This site on the DUF4920 domain-containing protein from Bacteriovoracales poses a mixed chemical problem. Aromatic rings and cysteines lie among lysines, arginines and aspartates, so a binder must cover greasy surface while accommodating the charges around it.

Target sequence: MKNEVTKKPFYGKEIKKTKAIALDKIIKNHSAYNNKDVVMEANVEKVCAKKGCWMTLQGSDKTFRVKFHDYSYFVPMSLIGKKVWVEGKVIRKTLSIKDTKHYLEDAGASKKEIAAVTKPSFEYRIVAKGVKVVN

Starting binder, a helical miniprotein of 81 residues: QESPHERIRRLYRADPAKFDRFQDRMFAIYEARGGDPSEAFELFDDPDFDWDRFLDEIERMTPAEAAERIRERLRRRRAAQ

Computed backbone of the complex, before any changes:
């Protein structure tokens, strides 16, 4: 009984790779990883409560969005807080100063918050072929 | 009968750029306002919802207008339950 291998849940394509890159390393070196296929390791921050059609990964400073390739698979809320490996293509999207300010104005942010936006920001995404739970 | 997951996949495959723009708009709106973008995906539960017309409308709106339209529809749907 104790020697029986318990398979970890996986979603989408089974990840066959044996190494993963920590999420924060990818964020720190974002130019080098843009448009690259990786296996990344991170803790799941959020999962789409209604359909499981997206999730986010917890970075030190940034939210990292996971989009599921072709929406060919979905994930359960039970992944929240778990450590996972995600295999896919990393994409960095740039948000302009103008767009960021417009969203803040529409959201009712203070003039101080809006004025604090002085540089473009980045959103990080992976178009994931597969996700597996690791412990 | 088409499940909400099958509907999402069909809509994405029919126009991936449009679907991705919708998702990006929901993240931008709800993250800026402190909400949860998963709420907007509740609309995929309604099989009679005119999704194609709604996507076309959302595409032509500002983030603020789109958020207001989505919240109004969700309030009406929840009140009818």
């Amino acid at each position: 009984m104790k020697n029986e291998v318990t398979k970890k849940p996986f979603y989408g394509k089974e990840i066959k790779k044996t190494k993963a890159i920590a999420l924060d390393k990818i964020i720190k070196n974002h130019s080098a990883y843009n448009n690259k296929d990786v296996v990344m390791e991170a803790n799941v921050e959020k999962v789409c409560a209604k359909k499981g059609c997206w999730m986010t990964l917890q970075g030190s400073d940034k939210t990292f969005r996971v989009k599921f390739h072709d929406y060919s698979y979905f994930v359960p809320m039970s992944l929240i807080g778990k450590k996972v490996w995600v295999e896919g293509k990393v994409i960095r999207k740039t948000l302009s100063i103008k767009d960021t300010k417009h969203y803040l104005e529409d959201a009712g942010a203070s003039k101080k918050e809006i004025a604090a936006v002085t540089k473009p920001s980045f959103e990080y995404r992976i178009v994931a072929k597969g996700v597996k739970v690791v412990n | 009968q088409e499940s909400p997951h099958e509907r999402i996949r069909r809509l994405y495959r029919a126009d991936p750029a449009k679907f991705d723009r919708f998702q990006d708009r929901m993240f931008a709106i709800y993250e800026a306002r402190g909400g949860d973008p998963s709420e907007a995906f509740e609309l995929f539960d309604d099989p009679d919802f005119d999704w194609d017309r709604f996507l076309d409308e959302i595409e032509r709106m500002t983030p603020a207008e789109a958020a207001e339209r989505i919240r109004e529809r969700l309030r009406r749907r929840r009140a009818a339950q």

Every structure and outcome here is a prediction, with no affinity measurement behind it. Each trial makes two changes to the parent, the best design so far, so neither can usually take sole credit or blame. Changed positions always belong to the binder, and the partners they touch belong to the target.

The first trial changes F to Q at position 27 and P to W at position 37. F27, on the second helix, lies against the target's W54, T56 and R65, and P37, on the third, also meets W54. Now, when it comes to this pair, predicted binding gets worse. The variant has no reliable placement. A polar amide and a bulky indole may together spoil the fit around W54.

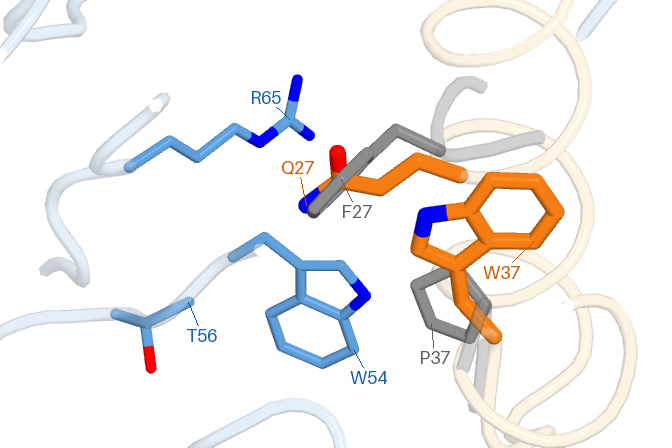
F to Q at position 27 and P to W at position 37 near target W54, T56 and R65, with old side chains gray, new ones orange and target residues blue. Only one of the repeated predictions is pictured each time, with dashes for its possible hydrogen bonds; some don't hold up in repeat predictions, and the text doesn't count them.

Trial 2 changes the same two neighbors of W54, with F to M at position 27 and P to A at position 37. Our calculations indicate that this disfavors complex formation. M27 keeps W54 and R65 but not T56, and A37 makes no lasting contact. Thinner coverage of the tryptophan is a plausible cause.

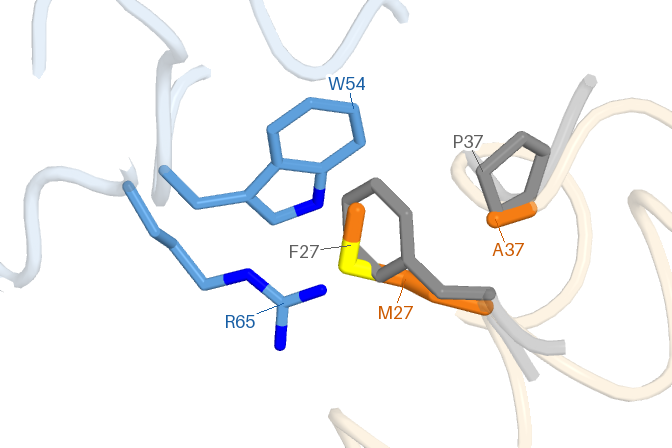
F to M at position 27 and P to A at position 37 by target W54 and R65, with the old binder laid onto the new pose.

Trial 3 changes R to Y at position 13 and D to A at position 45. R13 forms a salt bridge with the target's D70, and D45 forms one with K51. Note: these changes are expected to weaken the complex greatly. No dependable pose emerges, perhaps because two charge pairs vanish at once.

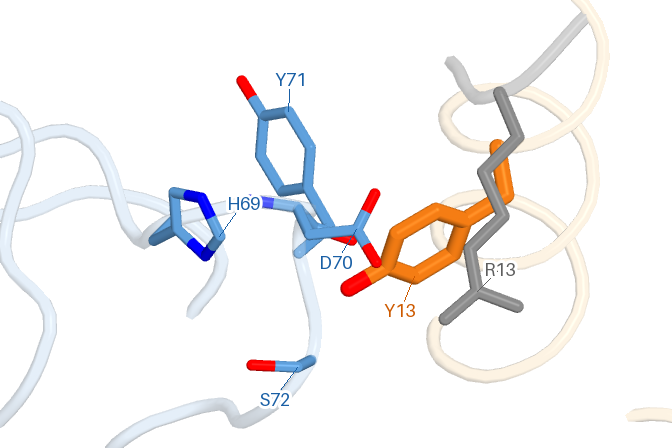
R to Y at position 13 near target D70 and Y71, with the variant laid onto the parent's pose.

Trial 4 changes Y to W at position 12, which rests against D70 and Y71, and A to E at position 32, which grazes Y103 and A107. The variant binds the target worse, probably. W12 additionally reaches H69, while E32 finds no partner. The binder's R13 loses its bridge to D70, and its D24 trades K93 for K67. The larger ring may disturb nearby charge pairs.

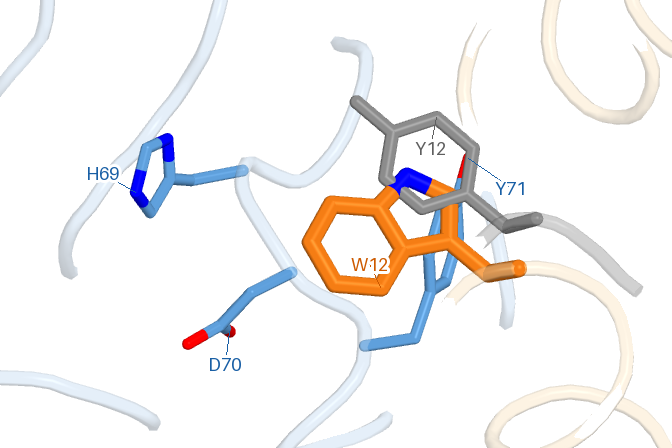
Y to W at position 12 beside target H69, D70 and Y71.

Trial 5 changes S to Q at position 38, next to the target's C48 and A49, and P to A at position 63, which lies against Y103 from the fifth helix. Here predicted binding gets worse. Q38 adds a hydrogen bond to the A49 backbone, and A63 bonds to D106 through its own backbone, but the binder's E42 loses K50. The contacts do not clearly explain the decline.

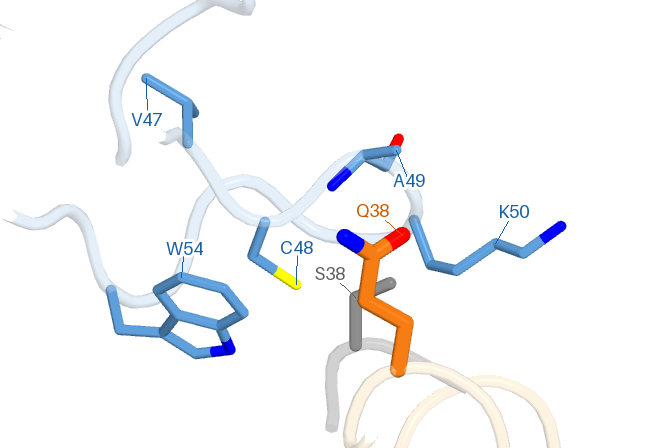
S to Q at position 38 by target C48, A49 and K50.

Trial 6 changes I to F at position 8 and P to R at position 63. I8, on the first helix, touches K51, C53 and Y71, and P63 touches Y103. Our calculations indicate that the pair disfavors complex formation. F8 exchanges K51 for F74, and R63 gains a salt bridge with D106. However, the binder's H5 and R9 lose hydrogen bonds to the backbone of K51 and Y71, suggesting that the bigger ring displaces their helix.

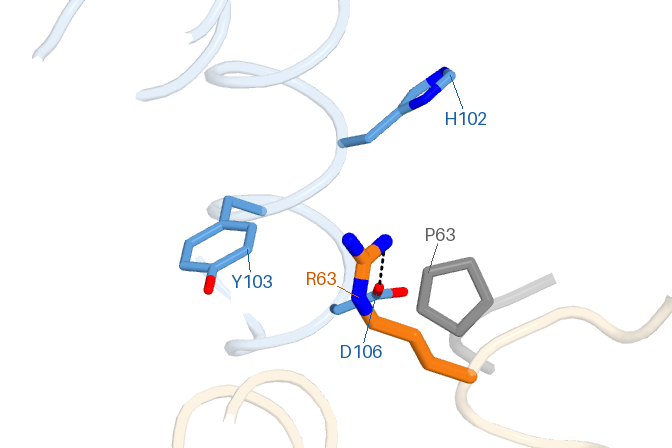
P to R at position 63 near target H102, Y103 and D106.

Trial 7 changes F to L at position 27, over W54, T56 and R65, and P to W at position 63, against Y103. These changes are expected to leave the complex about as strong as before. L27 retains W54 and R65, W63 spans Y103 and D106, and new polar links reach the target's K67 and R65. A ring at position 27 seems dispensable, at least with these gains.

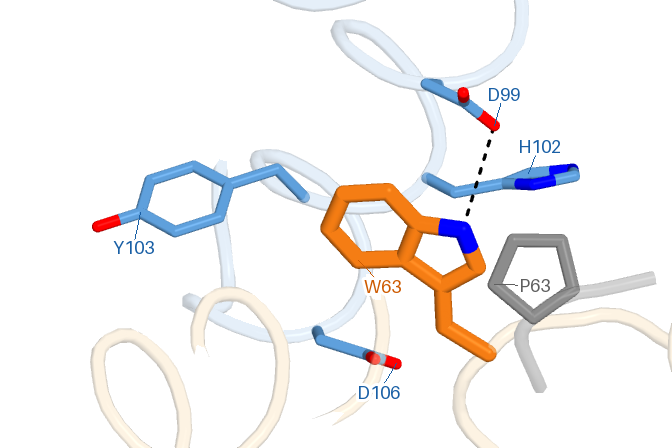
P to W at position 63 near target Y103 and D106.

Trial 8 changes D to L at position 20 and E to R at position 42, whose side chains form salt bridges with K67 and K50 respectively. The variant probably binds far worse. It cannot be placed with confidence. One lysine loses its counter-charge and the other would face an arginine, a likely source of repulsion.

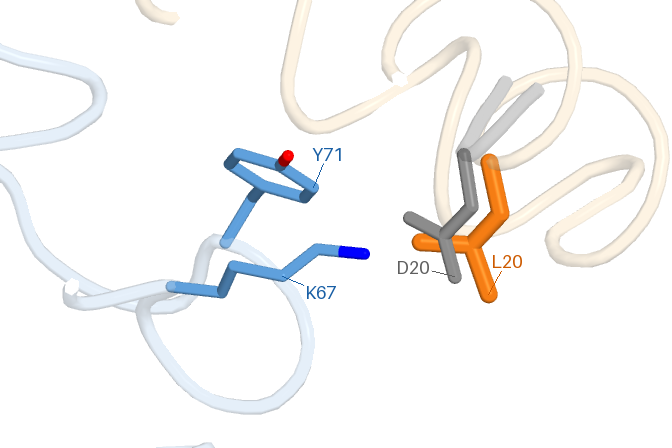
D to L at position 20 near target K67 and Y71, with the variant laid onto the parent's pose.

Trial 9 changes E to Q at position 42, the partner of K50, and P to A at position 63, the neighbor of Y103. With this pair, predicted binding gets better, and the variant becomes the parent. Q42 only brushes K51, and A63 settles against D106. The binder's R25 gains a salt bridge with D106 and its S38 bonds to the A49 backbone, though I8 leaves K51. A snugger fit at D106 may help, but A63 also appeared in trial 5, so its company evidently matters.

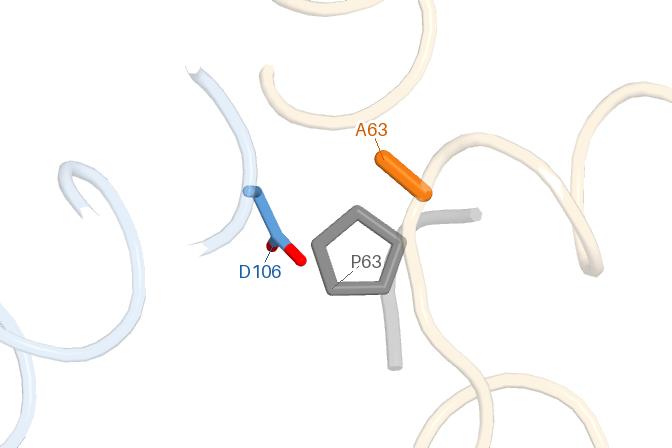
P to A at position 63 by target D106, with the old binder laid onto the new pose.

Trial 10 changes D to E at position 20, paired with K67, and F to V at position 41, which covers C48, C53 and W54. Our calculations indicate that this disfavors complex formation. E20 preserves the salt bridge, but V41 touches K51 in place of W54, and the binder's S38 loses its bond to A49. Valine is probably too small for this hydrophobic patch.

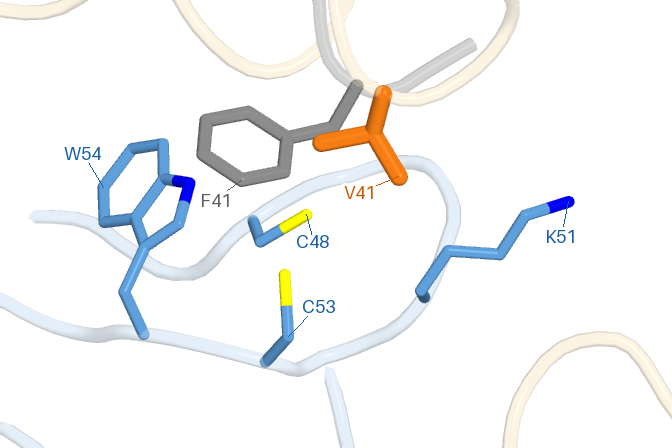
F to V at position 41 among target C48, K51, C53 and W54.

Trial 11 changes E to D at position 6, which has no regular partner, and Q to I at position 23, which in this parent hydrogen-bonds to R65 and Y71. Note: binding is expected to stay about the same. D6 remains uninvolved and I23 only skims those two residues, while the binder's Y12 gains a hydrogen bond to K67, perhaps offsetting the loss.

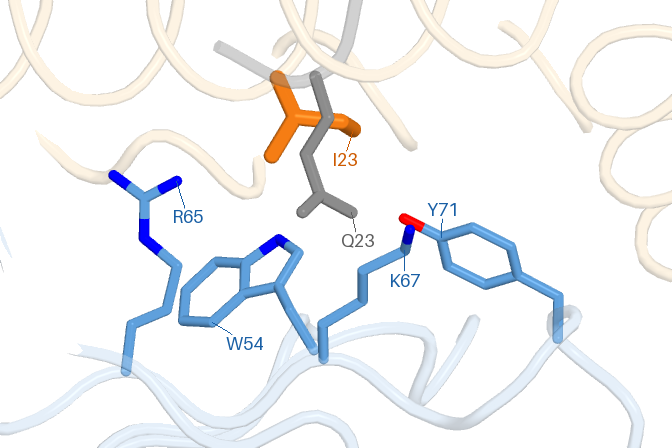
Q to I at position 23 near target W54, R65, K67 and Y71.

Trial 12 changes Q to V at position 23, again the partner of R65 and Y71, and I to S at position 29, which makes no sustained contact. The variant binds the target better, probably, and becomes the parent. V23 makes only light contact, while S29 sits against A107 and bonds to its backbone. The binder's Y12 engages K67 and its A32 reaches A109, although R13 lets go of D70. Smaller side chains may let the second helix lie closer.

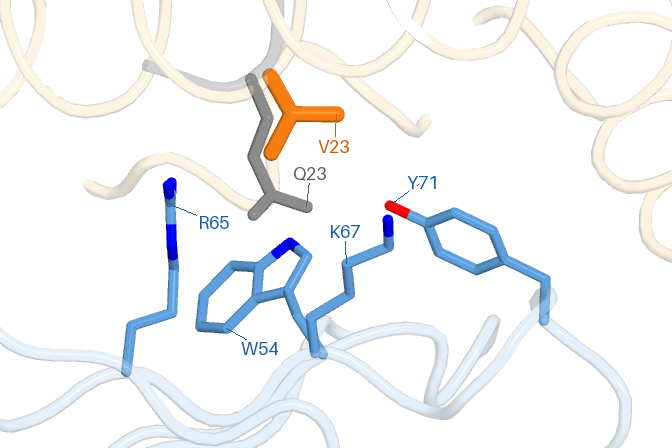
Q to V at position 23 near target W54, R65, K67 and Y71.

Trial 13 changes R to P at position 25, which bridges to D106, and S to P at position 38, which touches C48 and bonds to A49. Now predicted binding gets much worse. The pose shifts, leaving P25 just reaching Y103 and P38 against W54, and the binder's S29 loses A107. Proline lacks a backbone NH and offers neither charge nor hydroxyl, so it may strain both helices while removing their polar links.

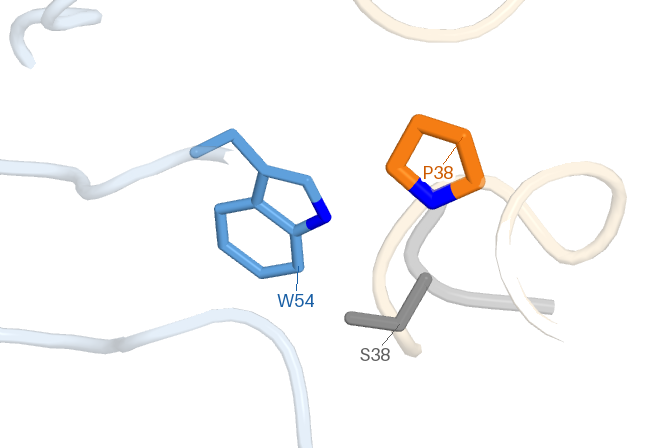
S to P at position 38 by target W54, with the old binder laid onto the new pose.

Trial 14 changes S to V at position 29, bonded to A107, and R to S at position 33, which lies against G108. Our calculations indicate that the pair is roughly neutral toward complex formation. V29 touches A107 without the hydrogen bond, S33 has no partner, and the binder's A32 loses A107 and A109. These edge contacts appear to contribute little.

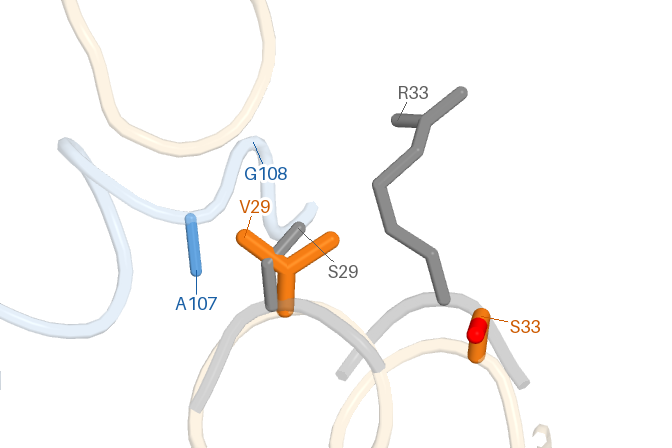
S to V at position 29 and R to S at position 33 near target A107 and G108.

Trial 15 changes H to Q at position 5, which touches F74 and bonds to the K51 backbone, and F to Y at position 27, now against W54 and R65. These changes are expected to weaken the complex. Q5 keeps only F74, while Y27 adds T56. The missing backbone bond, also lost in trial 6, may be the cost, though the added hydroxyl could contribute.

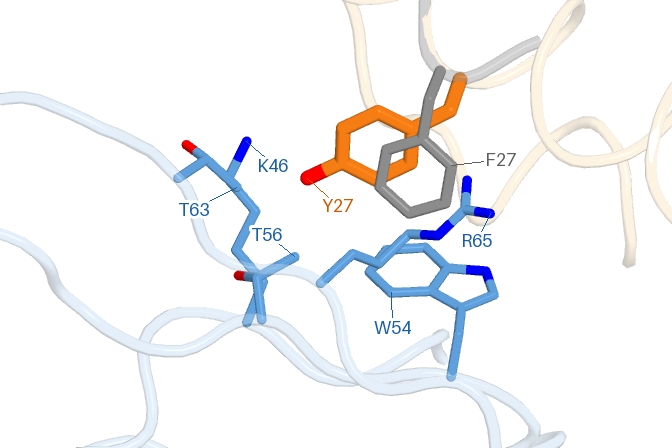
F to Y at position 27 near target W54, T56 and R65.

Trial 16 changes A to E at position 17, which has no consistent contact, and S to A at position 29, the partner of A107. The variant binds about equally, probably. E17 stays unengaged, and A29 only grazes A107. This again suggests that the serine's hydrogen bond is optional.

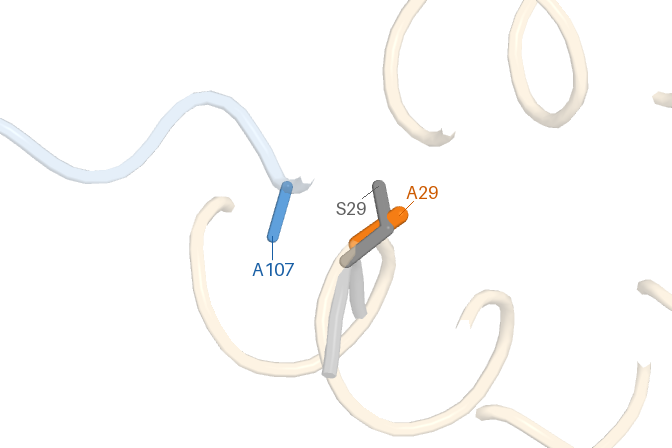
S to A at position 29 by target A107.

Trial 17 changes I to K at position 8, against C53 and Y71, and S to E at position 38, against C48 and A49. When it comes to this pair, predicted binding gets much worse. No trustworthy pose is found. Both changes put charge on largely nonpolar surface, where shedding water is likely costly.

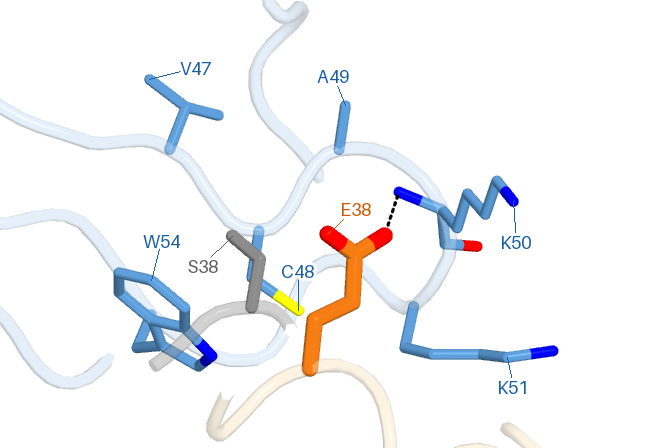
S to E at position 38 near target C48, A49, K50 and K51.

Trial 18 changes Y to I at position 12, which touches D70 and Y71 and bonds to K67, and D to Q at position 24, which bridges to R65, K93 and R125. Our calculations indicate that this strongly disfavors complex formation. The binder's placement becomes uncertain. Isoleucine cannot supply tyrosine's hydrogen bond, and a neutral amide probably cannot satisfy three positive charges.

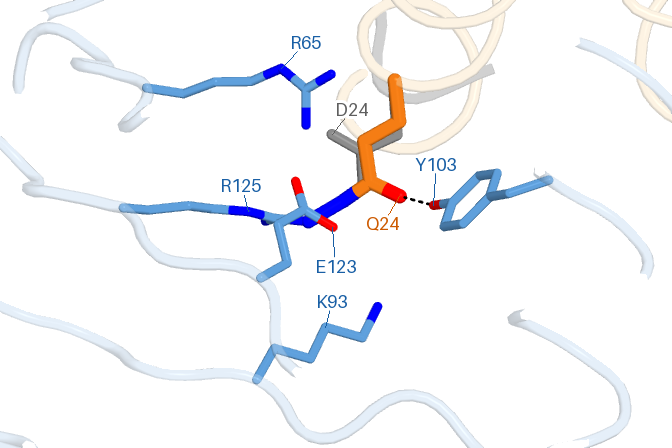
D to Q at position 24 near target R65, K93 and R125.

Trial 19 changes D to H at position 45, the partner of K51, and M to G at position 61, a loop residue just touching D106. Note: the pair is expected to weaken the complex greatly. Again no pose is reliable. As in trial 3, the acid facing K51 is gone, though glycine may also loosen the loop.

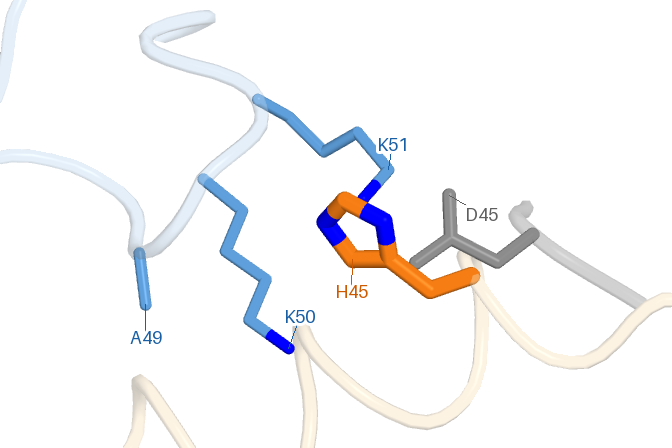
D to H at position 45 near target A49, K50 and K51, with the variant laid onto the parent's pose.

The best design overall comes from trial 12. It carries Q to V at position 23, I to S at position 29, E to Q at position 42 and P to A at position 63. It is predicted to bind far better than the start, with a confidently modelled interface in which the binder's A63 and A64 hydrogen-bond to the backbone of target D106.

Final sequence: QESPHERIRRLYRADPAKFDRFVDRMFASYEARGGDPSEAFQLFDDPDFDWDRFLDEIERMTAAEAAERIRERLRRRRAAQ

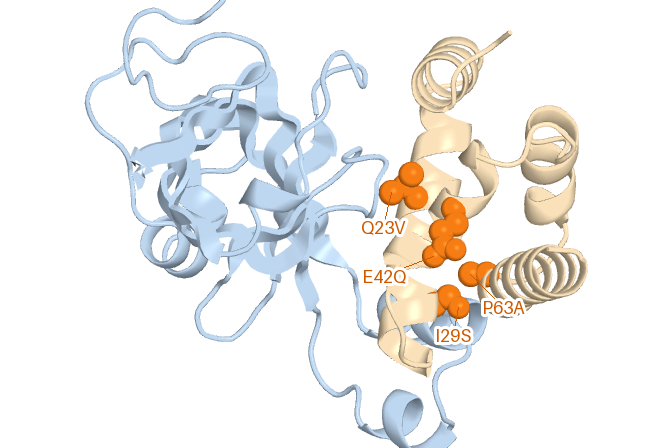
The final complex, with the target pale blue, the binder pale orange and side chains that differ from the start as orange spheres.

Bearing in mind that changes came in pairs, the predictions favor acids at binder positions 20, 24 and 45, facing the target's K67, its R65, K93 and R125 cluster, and its K51. They favor hydrophobic cover for W54 and the cysteines from F27, P37 and F41, with leucine tolerated at 27 in one pairing. On the first helix, they favor H5 bonding to the K51 backbone, and I8 and Y12 against Y71. Compact side chains suit positions 23, 29, 38 and 63, with R25 pairing with D106, while the bridges from positions 13 and 42 appear expendable. The predictions argue against removing the three key acids, placing charge at positions 8 and 38 together, or adding prolines to the contact helices.